Interviewer: The target is thiamine phosphate synthase from Maritalea: MRAQIYLITPPDAEPAFASTLQSVLKGTEVAAVLIQRGEREDDAYLEVAKALIPIAQNAGAAALLDNMPEAVNKLGADGVHMTGAAKEILNAVKSLKPASIVGAGGIHSKHDAMTKGELNVDYVFFGHLAPSKAADEFTPEELADWWAETMEIPAVGFDPEQTDTKVRFEFRALRENVWSAQDPATRLKQILGAAE

The starting nanobody, numbered sequentially along its chain, is: QVQLVESGGGLVQAGGSLKVSCAASGRTFSDLSFAWFRQAPGKEREFVSGINRDGNTRYADSVKGRFTISRDNTKNTVSLQMDSLKPEDTAVYYCAATPLRLINVKSEYFYDYWGQGTQVTVSS

Predicted starting complex, target first:
């Protein structure tokens, strides 16, 4: 089974990034776009999210916000990616599901994965958007392989330099391996073509 | 928890019309978003049309203007009216459902419930 694409925007994207995102998404099968917050303040992040949500949705992808569940309905996003504490994730699940997607990341161990997975999230994400200060017990690939043998909840995992992954990922997360290319649209198509 | 049963498939000549229907049971129909997917022999399953729980509709470019999706909350059915059929529309058509609102999502991974499919064959 071919993995679905989970495309993560640059942490410093501005509203003008909309044209680049639109170009990259054209003619491709991207399942979800995570609009990464980075280190932006709320107002700046919301401005980027407002610009990018319709770009993702017009291309047929789910638009996901980064750790801002209160904005999902207000901005018309499809869901939120949560990396915080289990209590914060549970609150997002209670307020947003089943109509909106709630995913869980910030997972450092199998115990973390089990704790967050028991909250009725729609997916778990193995890997980190930014460098983590907590030590990881296992690699994201090891966690994803273990998760696939143990749980039914879909997993997302990075594949920064390769276009194929183990069949244990339902979603392939892509970011700088797309955006750092001179022509990101062509790069994404190359990644997708090599994954067959 | 949700059961989907497609009907209405069959053989039709190019240029003709056909209506496929999907009956849903086991959960409150009005809380579900629906889509039709299709799979031709030797090809990957592809999105055809969707209608979300709010009634907003979506269409793949290849069927836009020819196909019409609708839902009937009193009969708990979703229908796909297919007009101006082409041989390229020949496929097994699948009904899929999710409690997600899905503003405009095409990926099959977001649909939790699937029917068994109904064959549509368009002869030249």
């Amino acid at each position: 089974m071919r993995a679905q694409i989970y495309l993560i925007t640059p942490p410093d994207a501005e509203p003008a990034f909309a044209s680049t995102l639109q170009s990259v998404l054209k003619g491709t099968e991207v399942a979800a776009v995570l609009i990464q917050r980075g280190e932006r303040e709320d107002d700046a992040y919301l401005e980027v999210a407002k610009a990018l949500i319709p770009i993702a949705q017009n291309a047929g992808a789910a638009a996901l916000l980064d750790n801002m569940p209160e904005a999902v309905n207000k901005l018309g996003a499809d869901g939120v990616h949560m990396t915080g504490a289990a209590k914060e994730i549970l609150n997002a699940v209670k307020s947003l599901k089943p109509a909106s997607i709630v995913g869980a990341g910030g997972i450092h161990s199998k115990h973390d994965a089990m704790t967050k997975g028991e909250l009725n999230v729609d997916y778990v994400f193995f890997g980190h958007l930014a460098p983590s200060k907590a030590a990881d017990e296992f690699t994201p690939e090891e966690l994803a392989d273990w998760w696939a043998e143990t749980m039914e909840i879909p997993a997302v995992g990075f594949d920064p330099e390769q276009t194929d992954t183990k069949v244990r990922f339902e979603f392939r997360a892509l970011r700088e391996n797309v955006w750092s290319a001179q022509d990101p649209a062509t790069r994404l198509k190359q990644i997708l073509g090599a994954a067959e | 928890q949700v059961q989907l049963v497609e009907s209405g498939g069959g053989l039709v000549q190019a240029g003709g019309s056909l209506k496929v229907s999907c009956a849903a049971s086991g959960r409150t129909f009005s809380d579900l978003s629906f889509a039709w997917f299709r799979q031709a022999p030797g090809k990957e399953r592809e999105f055809v049309s969707g209608i979300n729980r709010d009634g907003n509709t979506r269409y793949a470019d290849s069927v836009k203007g020819r196909f019409t999706i609708s839902r009937d909350n009193t009969k708990n059915t979703v229908s796909l009216q297919m007009d101006s059929l082409k041989p390229e529309d020949t496929a097994v058509y699948y009904c899929a459902a999710t409690p997600l609102r899905l503003i405009n999502v095409k990926s099959e991974y977001f649909y939790d419930y699937w029917g068994q499919g109904t064959q549509v064959t368009v002869s030249s």

Designer: Every structure and outcome here is a computed view of the interface, and none is a laboratory measurement.

Interviewer: How does R27F+V105L+F110Y fare?

Designer: It is predicted to be strongly deleterious, so the starting design remains the running best. There, R27 in CDR1 only grazes target P98, while in CDR3, V105 rests on target A62 and F110 lies against target A31, A62, I101 and F171. The variant has no reliable placement on the target, and no single replacement can be blamed.

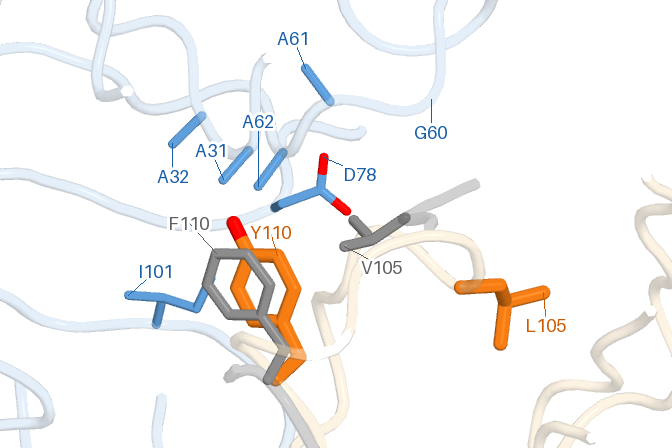
F110Y and V105L are overlaid on the earlier pose near target A31, A62 and I101, with old side chains gray, new ones orange and target residues blue. Dashes in these pictures mark polar contacts in a single prediction; a bond that most other predictions lack is treated as absent in the text.

Interviewer: What about Y109D, in CDR3?

Designer: This is expected to be a much weaker binder and is dropped. The tyrosine covers target M1, Q4, E170 and F171, whereas aspartate leaves no convincing pose. Removing a broad ring and putting a negative charge near target E170 could both hurt.

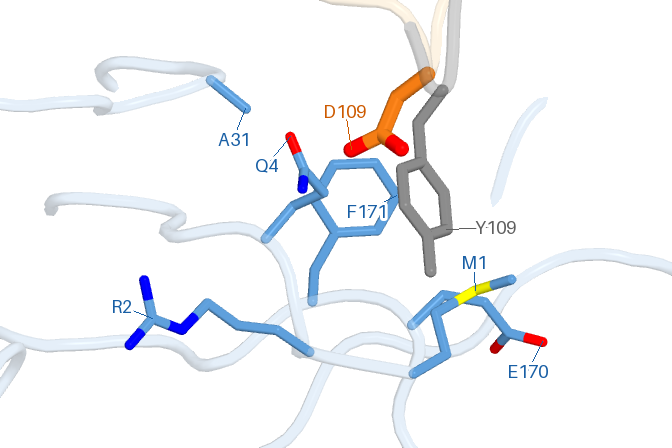
Y109D is overlaid on the earlier pose beside target M1, Q4, E170 and F171.

Interviewer: And L100R+V105K, both in CDR3?

Designer: The pair is predicted to be severely deleterious, and neither is kept. L100 normally leans on target S100 and I101, and V105 on target A62, but now the nanobody finds no dependable position. Long, charged side chains probably suit these largely nonpolar spots poorly, though either could be responsible.

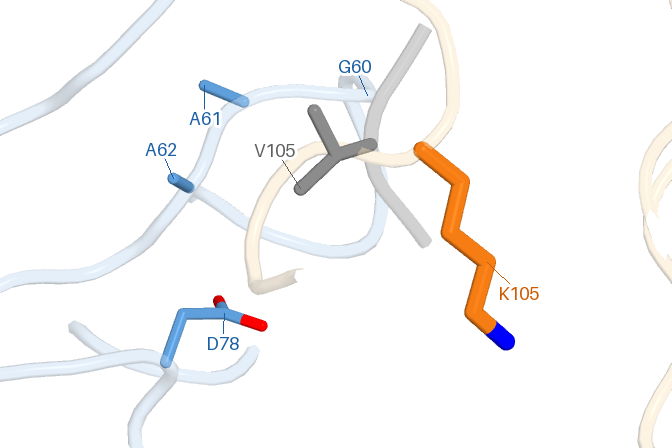
V105K is overlaid on the earlier pose near target G60, A61, A62 and D78.

Interviewer: What does L102R+I103S+Y109F do to CDR3?

Designer: It is predicted to be beneficial and becomes the running best. L102 only brushed target D78, while the arginine lies against target G76. Serine at 103 gives up isoleucine's contact with target Q57 and its backbone hydrogen bond to target D78. F109 keeps target Q4, E170 and F171, trading M1 for P154, so the tyrosine hydroxyl seems dispensable.

Elsewhere, binder N104 lets go of target Q57, binder R58 hydrogen-bonds to the backbone of target Q57 and N58, and framework E44 settles against target R2. The credit can't be assigned to one replacement.

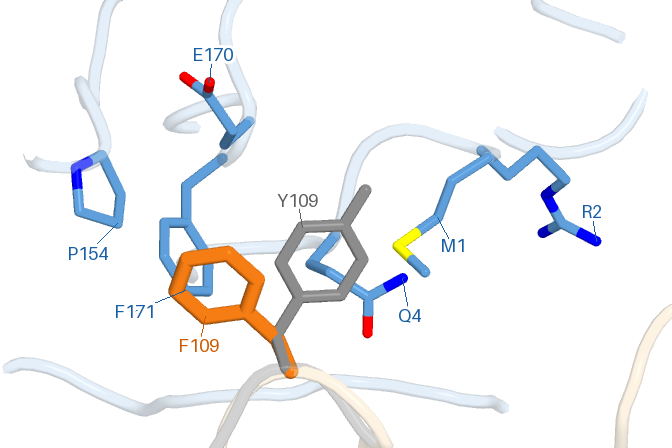
Y109F is shown with target Q4, P154, E170 and F171.

Interviewer: What happens with K106P in the same loop?

Designer: A far weaker binder is expected, so lysine stays. K106 forms a backbone-to-backbone hydrogen bond with target G60. Proline still touches that glycine, but the bond is gone, plausibly because proline has no amide hydrogen to donate. Binder E44, V105 and F109 also lose contacts with target R2, A62 and E170, respectively.

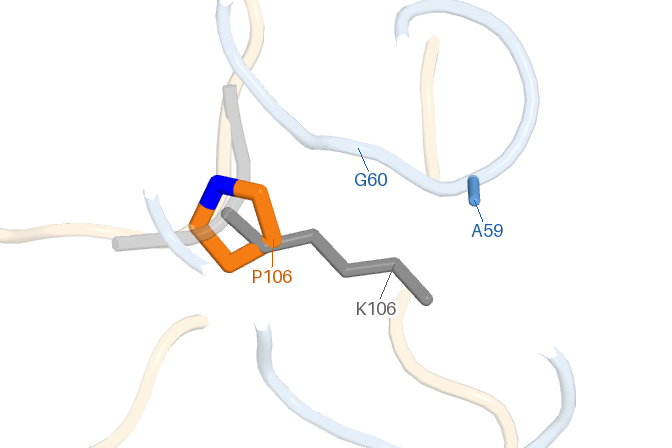
K106P is shown beside target A59 and G60.

Interviewer: How about S103A?

Designer: That is predicted to be neutral, and the running best keeps serine. S103 only skims target D78, and alanine makes no lasting contact, so the hydroxyl apparently contributes little.

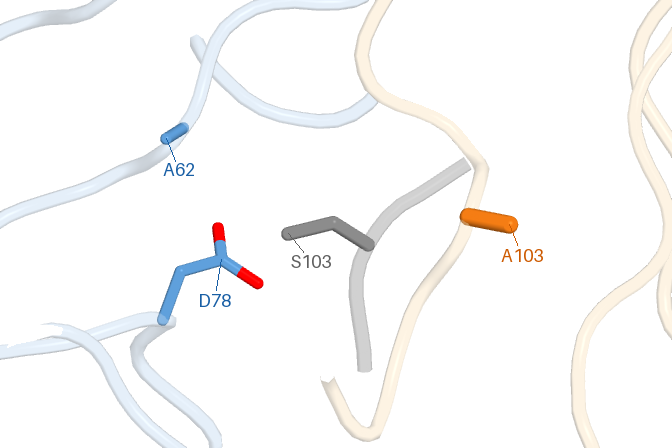
S103A is shown near target A62 and D78.

Interviewer: What does F110Y do alone?

Designer: The prediction is strongly deleterious, so phenylalanine stays. Tyrosine keeps target A31, A62 and I101 and adds a hydrogen bond to the A31 backbone. However, it loses target F171, and binder F109 loses target E170. My inference is that accommodating the hydroxyl shifts the ring in a nonpolar site, costing more than the bond returns.

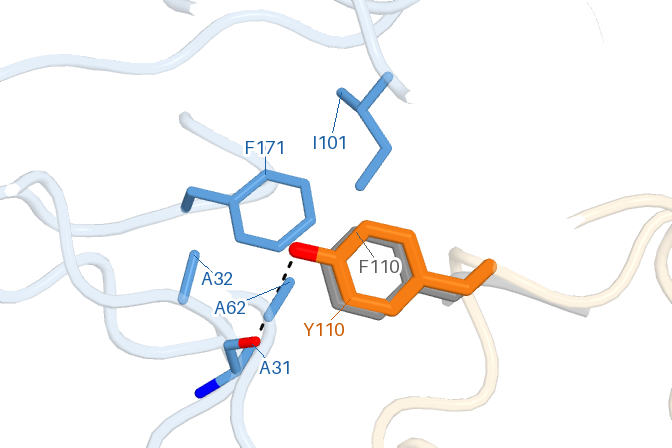
F110Y is shown among target A31, A62, I101 and F171.

Interviewer: And L100H+R101Y+S107F, all in CDR3?

Designer: This variant is expected to bind far more weakly and is set aside. In the running best, L100 contacts target S100 and I101, R101 pairs backbones with target A99, and S107 hydrogen-bonds to target Q4 while touching A31. With the new rings, no trustworthy pose emerges. Crowding is plausible, but I can't say where.

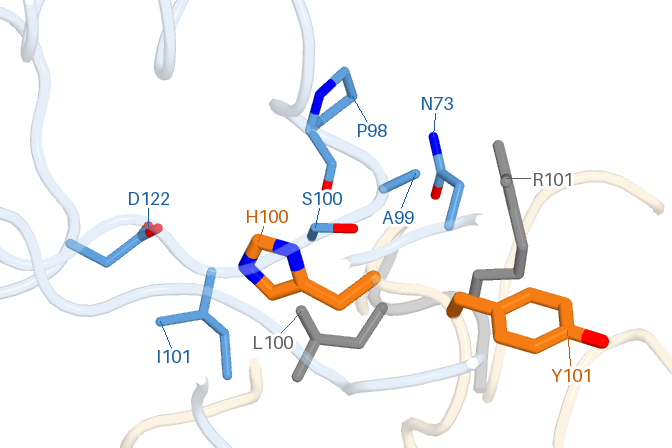
L100H and R101Y are shown near target P98, A99, S100 and I101.

Interviewer: What about S107Y by itself?

Designer: It is predicted to be highly deleterious and isn't kept. Tyrosine lies along target E29, V30 and A31 and hydrogen-bonds to the V30 backbone, but serine's bond to target Q4 disappears. Binder E44 and F109 also lose contact with target R2 and E170, respectively. The position seems to need a small polar group that can reach Q4.

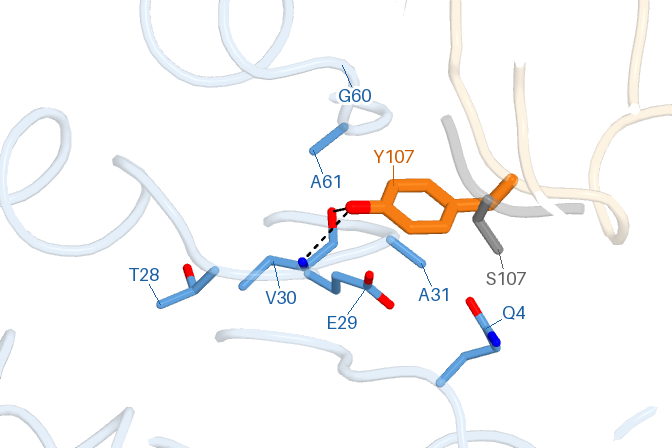
S107Y is shown with target Q4, E29, V30 and A31.

Interviewer: How does R58H, in CDR2, turn out?

Designer: A stronger binder is expected, and it becomes the running best. Arginine hydrogen-bonded to the backbone of target Q57 and N58 and touched N58 and G60, whereas histidine holds no steady contact. The gains appear in CDR3: binder R101 hydrogen-bonds to target S100, and binder R102 leaves target G76 to lie against Q57 and bond to the A61 backbone. Perhaps the shorter side chain frees room for R102.

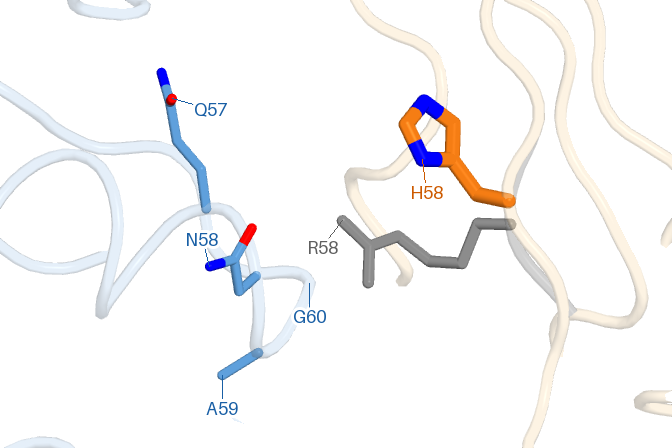
R58H is shown beside target Q57, N58, A59 and G60.

Interviewer: Back in CDR3, what does V105S do?

Designer: It is predicted to be deleterious, so valine stays. Serine loses the contact with target A62 and merely brushes target A31 and G60. Binder R102 also loses its bond to target A61. A small polar group probably can't fill the space that valine's methyl groups occupy.

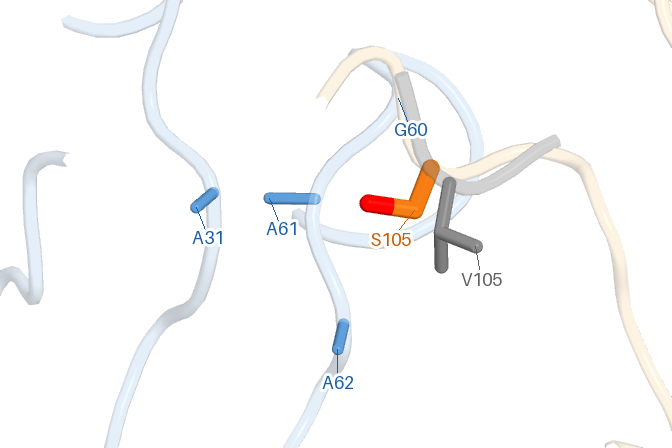
V105S is shown with target A31, G60, A61 and A62.

Interviewer: And R53K+L100I+R101Q?

Designer: The expectation is a weaker binder, and none is carried forward. In CDR2, R53 hardly reached target A99, and lysine has no stable contact. I100 keeps target I101 but loses target S100. Glutamine gives up R101's hydrogen bonds to target N73, S100 and the A99 backbone. Binder R102 adds contacts with target Q57 and D78, while V105 slips off target A62. The losses at 101 look important, but they aren't isolated.

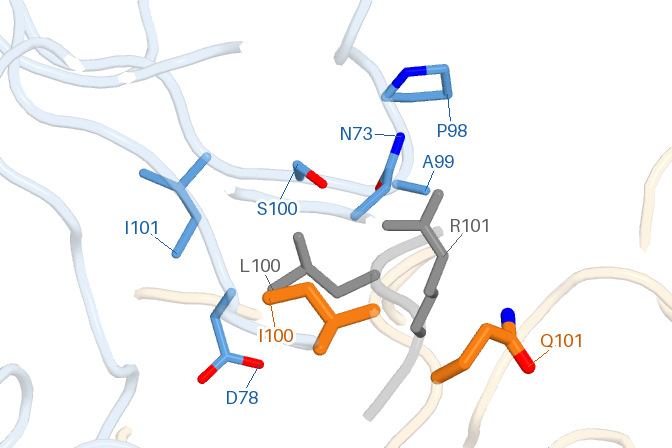
L100I and R101Q are shown near target N73, A99, S100 and I101.

Interviewer: What about V105A?

Designer: Alanine is predicted to be deleterious, leaving the running best unchanged. Like serine, it loses target A62 and only grazes G60, and binder R102 again loses its bond to target A61. Since alanine is nonpolar, missing bulk is the likelier explanation for both.

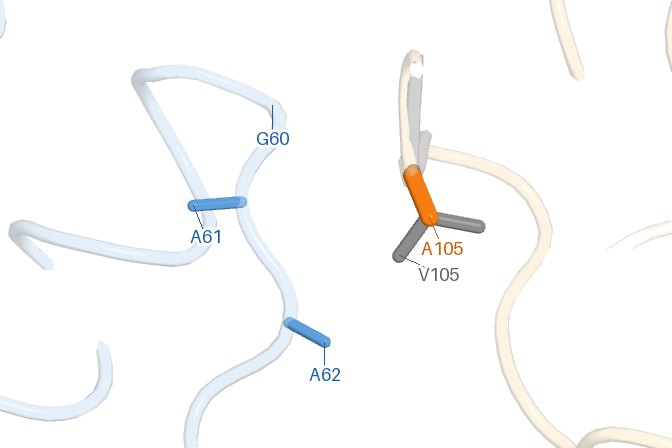
V105A is shown beside target G60, A61 and A62.

Interviewer: How does S107L compare?

Designer: It is expected to be a weaker binder, so serine remains. Leucine touches target E29 and A31, but its side chain can't hydrogen-bond to target Q4. The predicted penalty is milder than tyrosine's in the earlier design, but both suggest that extra surface doesn't make up for that bond.

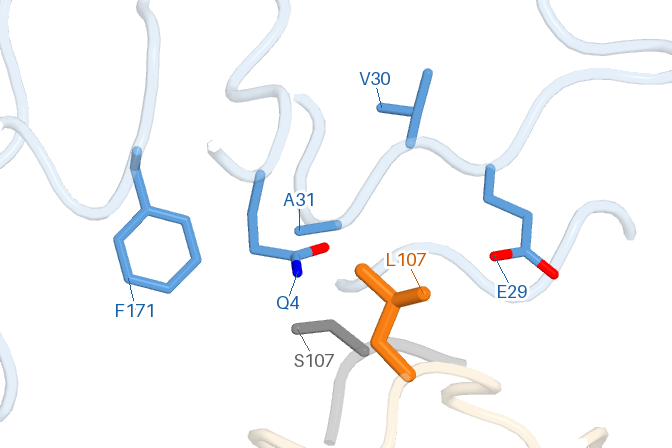
S107L is shown with target Q4, E29, V30 and A31.

Interviewer: What comes of R101W+N104F in CDR3?

Designer: Together they are predicted to be strongly deleterious, and both are dropped. Tryptophan loses arginine's hydrogen bonds, including the backbone pairing, and scarcely reaches target A99. N104, which bonds to the backbone of target Q57 in the running best, becomes a ring that only skims target G60.

Binder R102 shifts to target G76, giving up Q57, A61 and a salt bridge with D78, although binder S103 gains a bond to D78. The bulky rings may displace the loop, but their effects can't be separated.

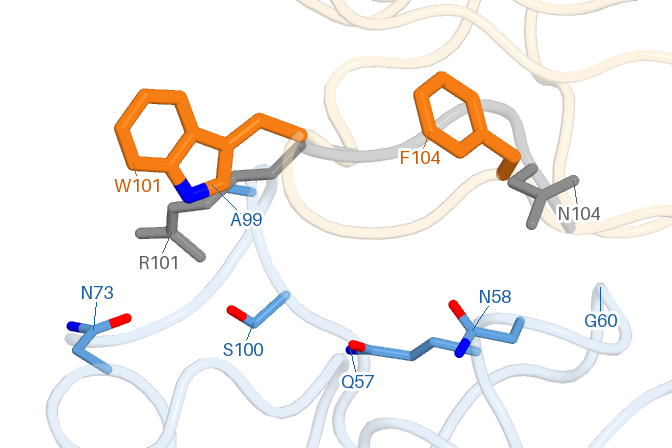
R101W and N104F are shown near target Q57, G60, N73, A99 and S100.

Interviewer: And N104P+K106L?

Designer: This pair is predicted to be beneficial and becomes the running best. Proline gives up the bond to target Q57 and only lightly touches target G60. Leucine preserves the backbone hydrogen bond with G60 and adds contact with target E29. Binder E44 gains a bond and contact with target M1, and binder H58 meets target A59.

Meanwhile, binder R101 loses its bonds to target N73 and S100, so those seem dispensable, and binder R102 leaves target Q57. Proline may steady the loop while leucine adds surface, but neither is tested alone.

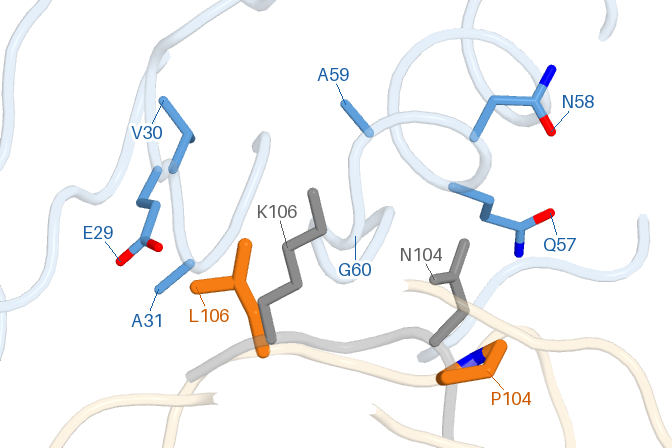
N104P and K106L are shown with target E29, Q57, A59 and G60.

Interviewer: What does F110Y do in this setting?

Designer: It is expected to be a much weaker binder and isn't kept. Tyrosine again bonds to the backbone of target A31 and keeps A62 and I101 while losing F171. Binder R102 gains contact with target Q57 and a salt bridge with D78, but binder E44 loses target M1 and H58 loses target A59. The repeat suggests that the hydroxyl itself fits poorly.

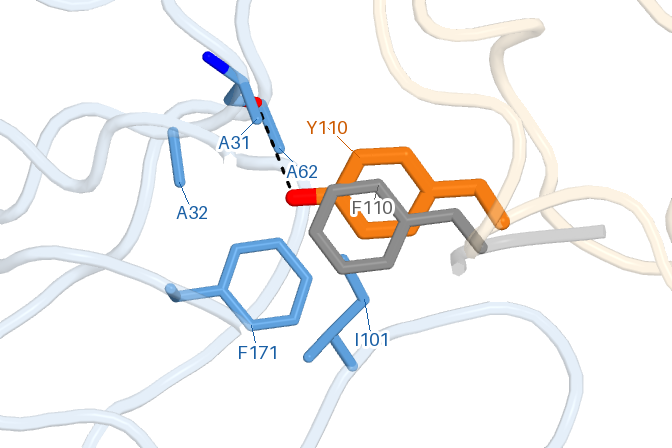
F110Y is shown with target A31, A62, I101 and F171.

Interviewer: Which design is best overall?

Designer: It carries R58H+L102R+I103S+N104P+K106L+Y109F and is expected to be a much stronger binder than the start, with a confidently predicted interface.

Its sequence is: QVQLVESGGGLVQAGGSLKVSCAASGRTFSDLSFAWFRQAPGKEREFVSGINRDGNTHYADSVKGRFTISRDNTKNTVSLQMDSLKPEDTAVYYCAATPLRRSPVLSEFFYDYWGQGTQVTVSS

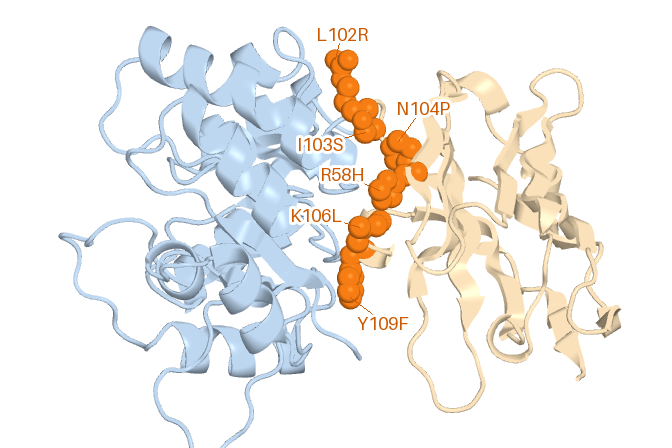
The whole final complex has the target in pale blue, the binder in pale orange and the side chains that differ from the start as orange spheres.

Interviewer: What does this target want from a binder?

Designer: The predictions favor an interface carried by CDR3, with a nonpolar core. They favor phenylalanine at binder 110 against target A62, I101 and F171, an aromatic ring at 109 across target Q4, E170 and F171, and valine's bulk at 105 against target A62. Leucine at 100 covers target S100 and I101, though it is never varied alone.

Around that core, they favor a small serine at 107 bonding to target Q4, and backbone hydrogen bonds from binder 101 to target A99 and from binder 106 to target G60. Arginine at 101 and leucine at 106 support those bonds. At the edges, histidine is preferred to arginine at binder 58, and framework E44 meets target M1 and R2. R102 and P104 belong to favorable combinations, while 103 accepts serine or alanine.

The predictions argue against tyrosine at 110, aspartate at 109, proline at 106, smaller residues at 105 and bulky ones at 107. A new hydrogen bond is a poor trade here when it disturbs the nonpolar fit or displaces the bond to target Q4.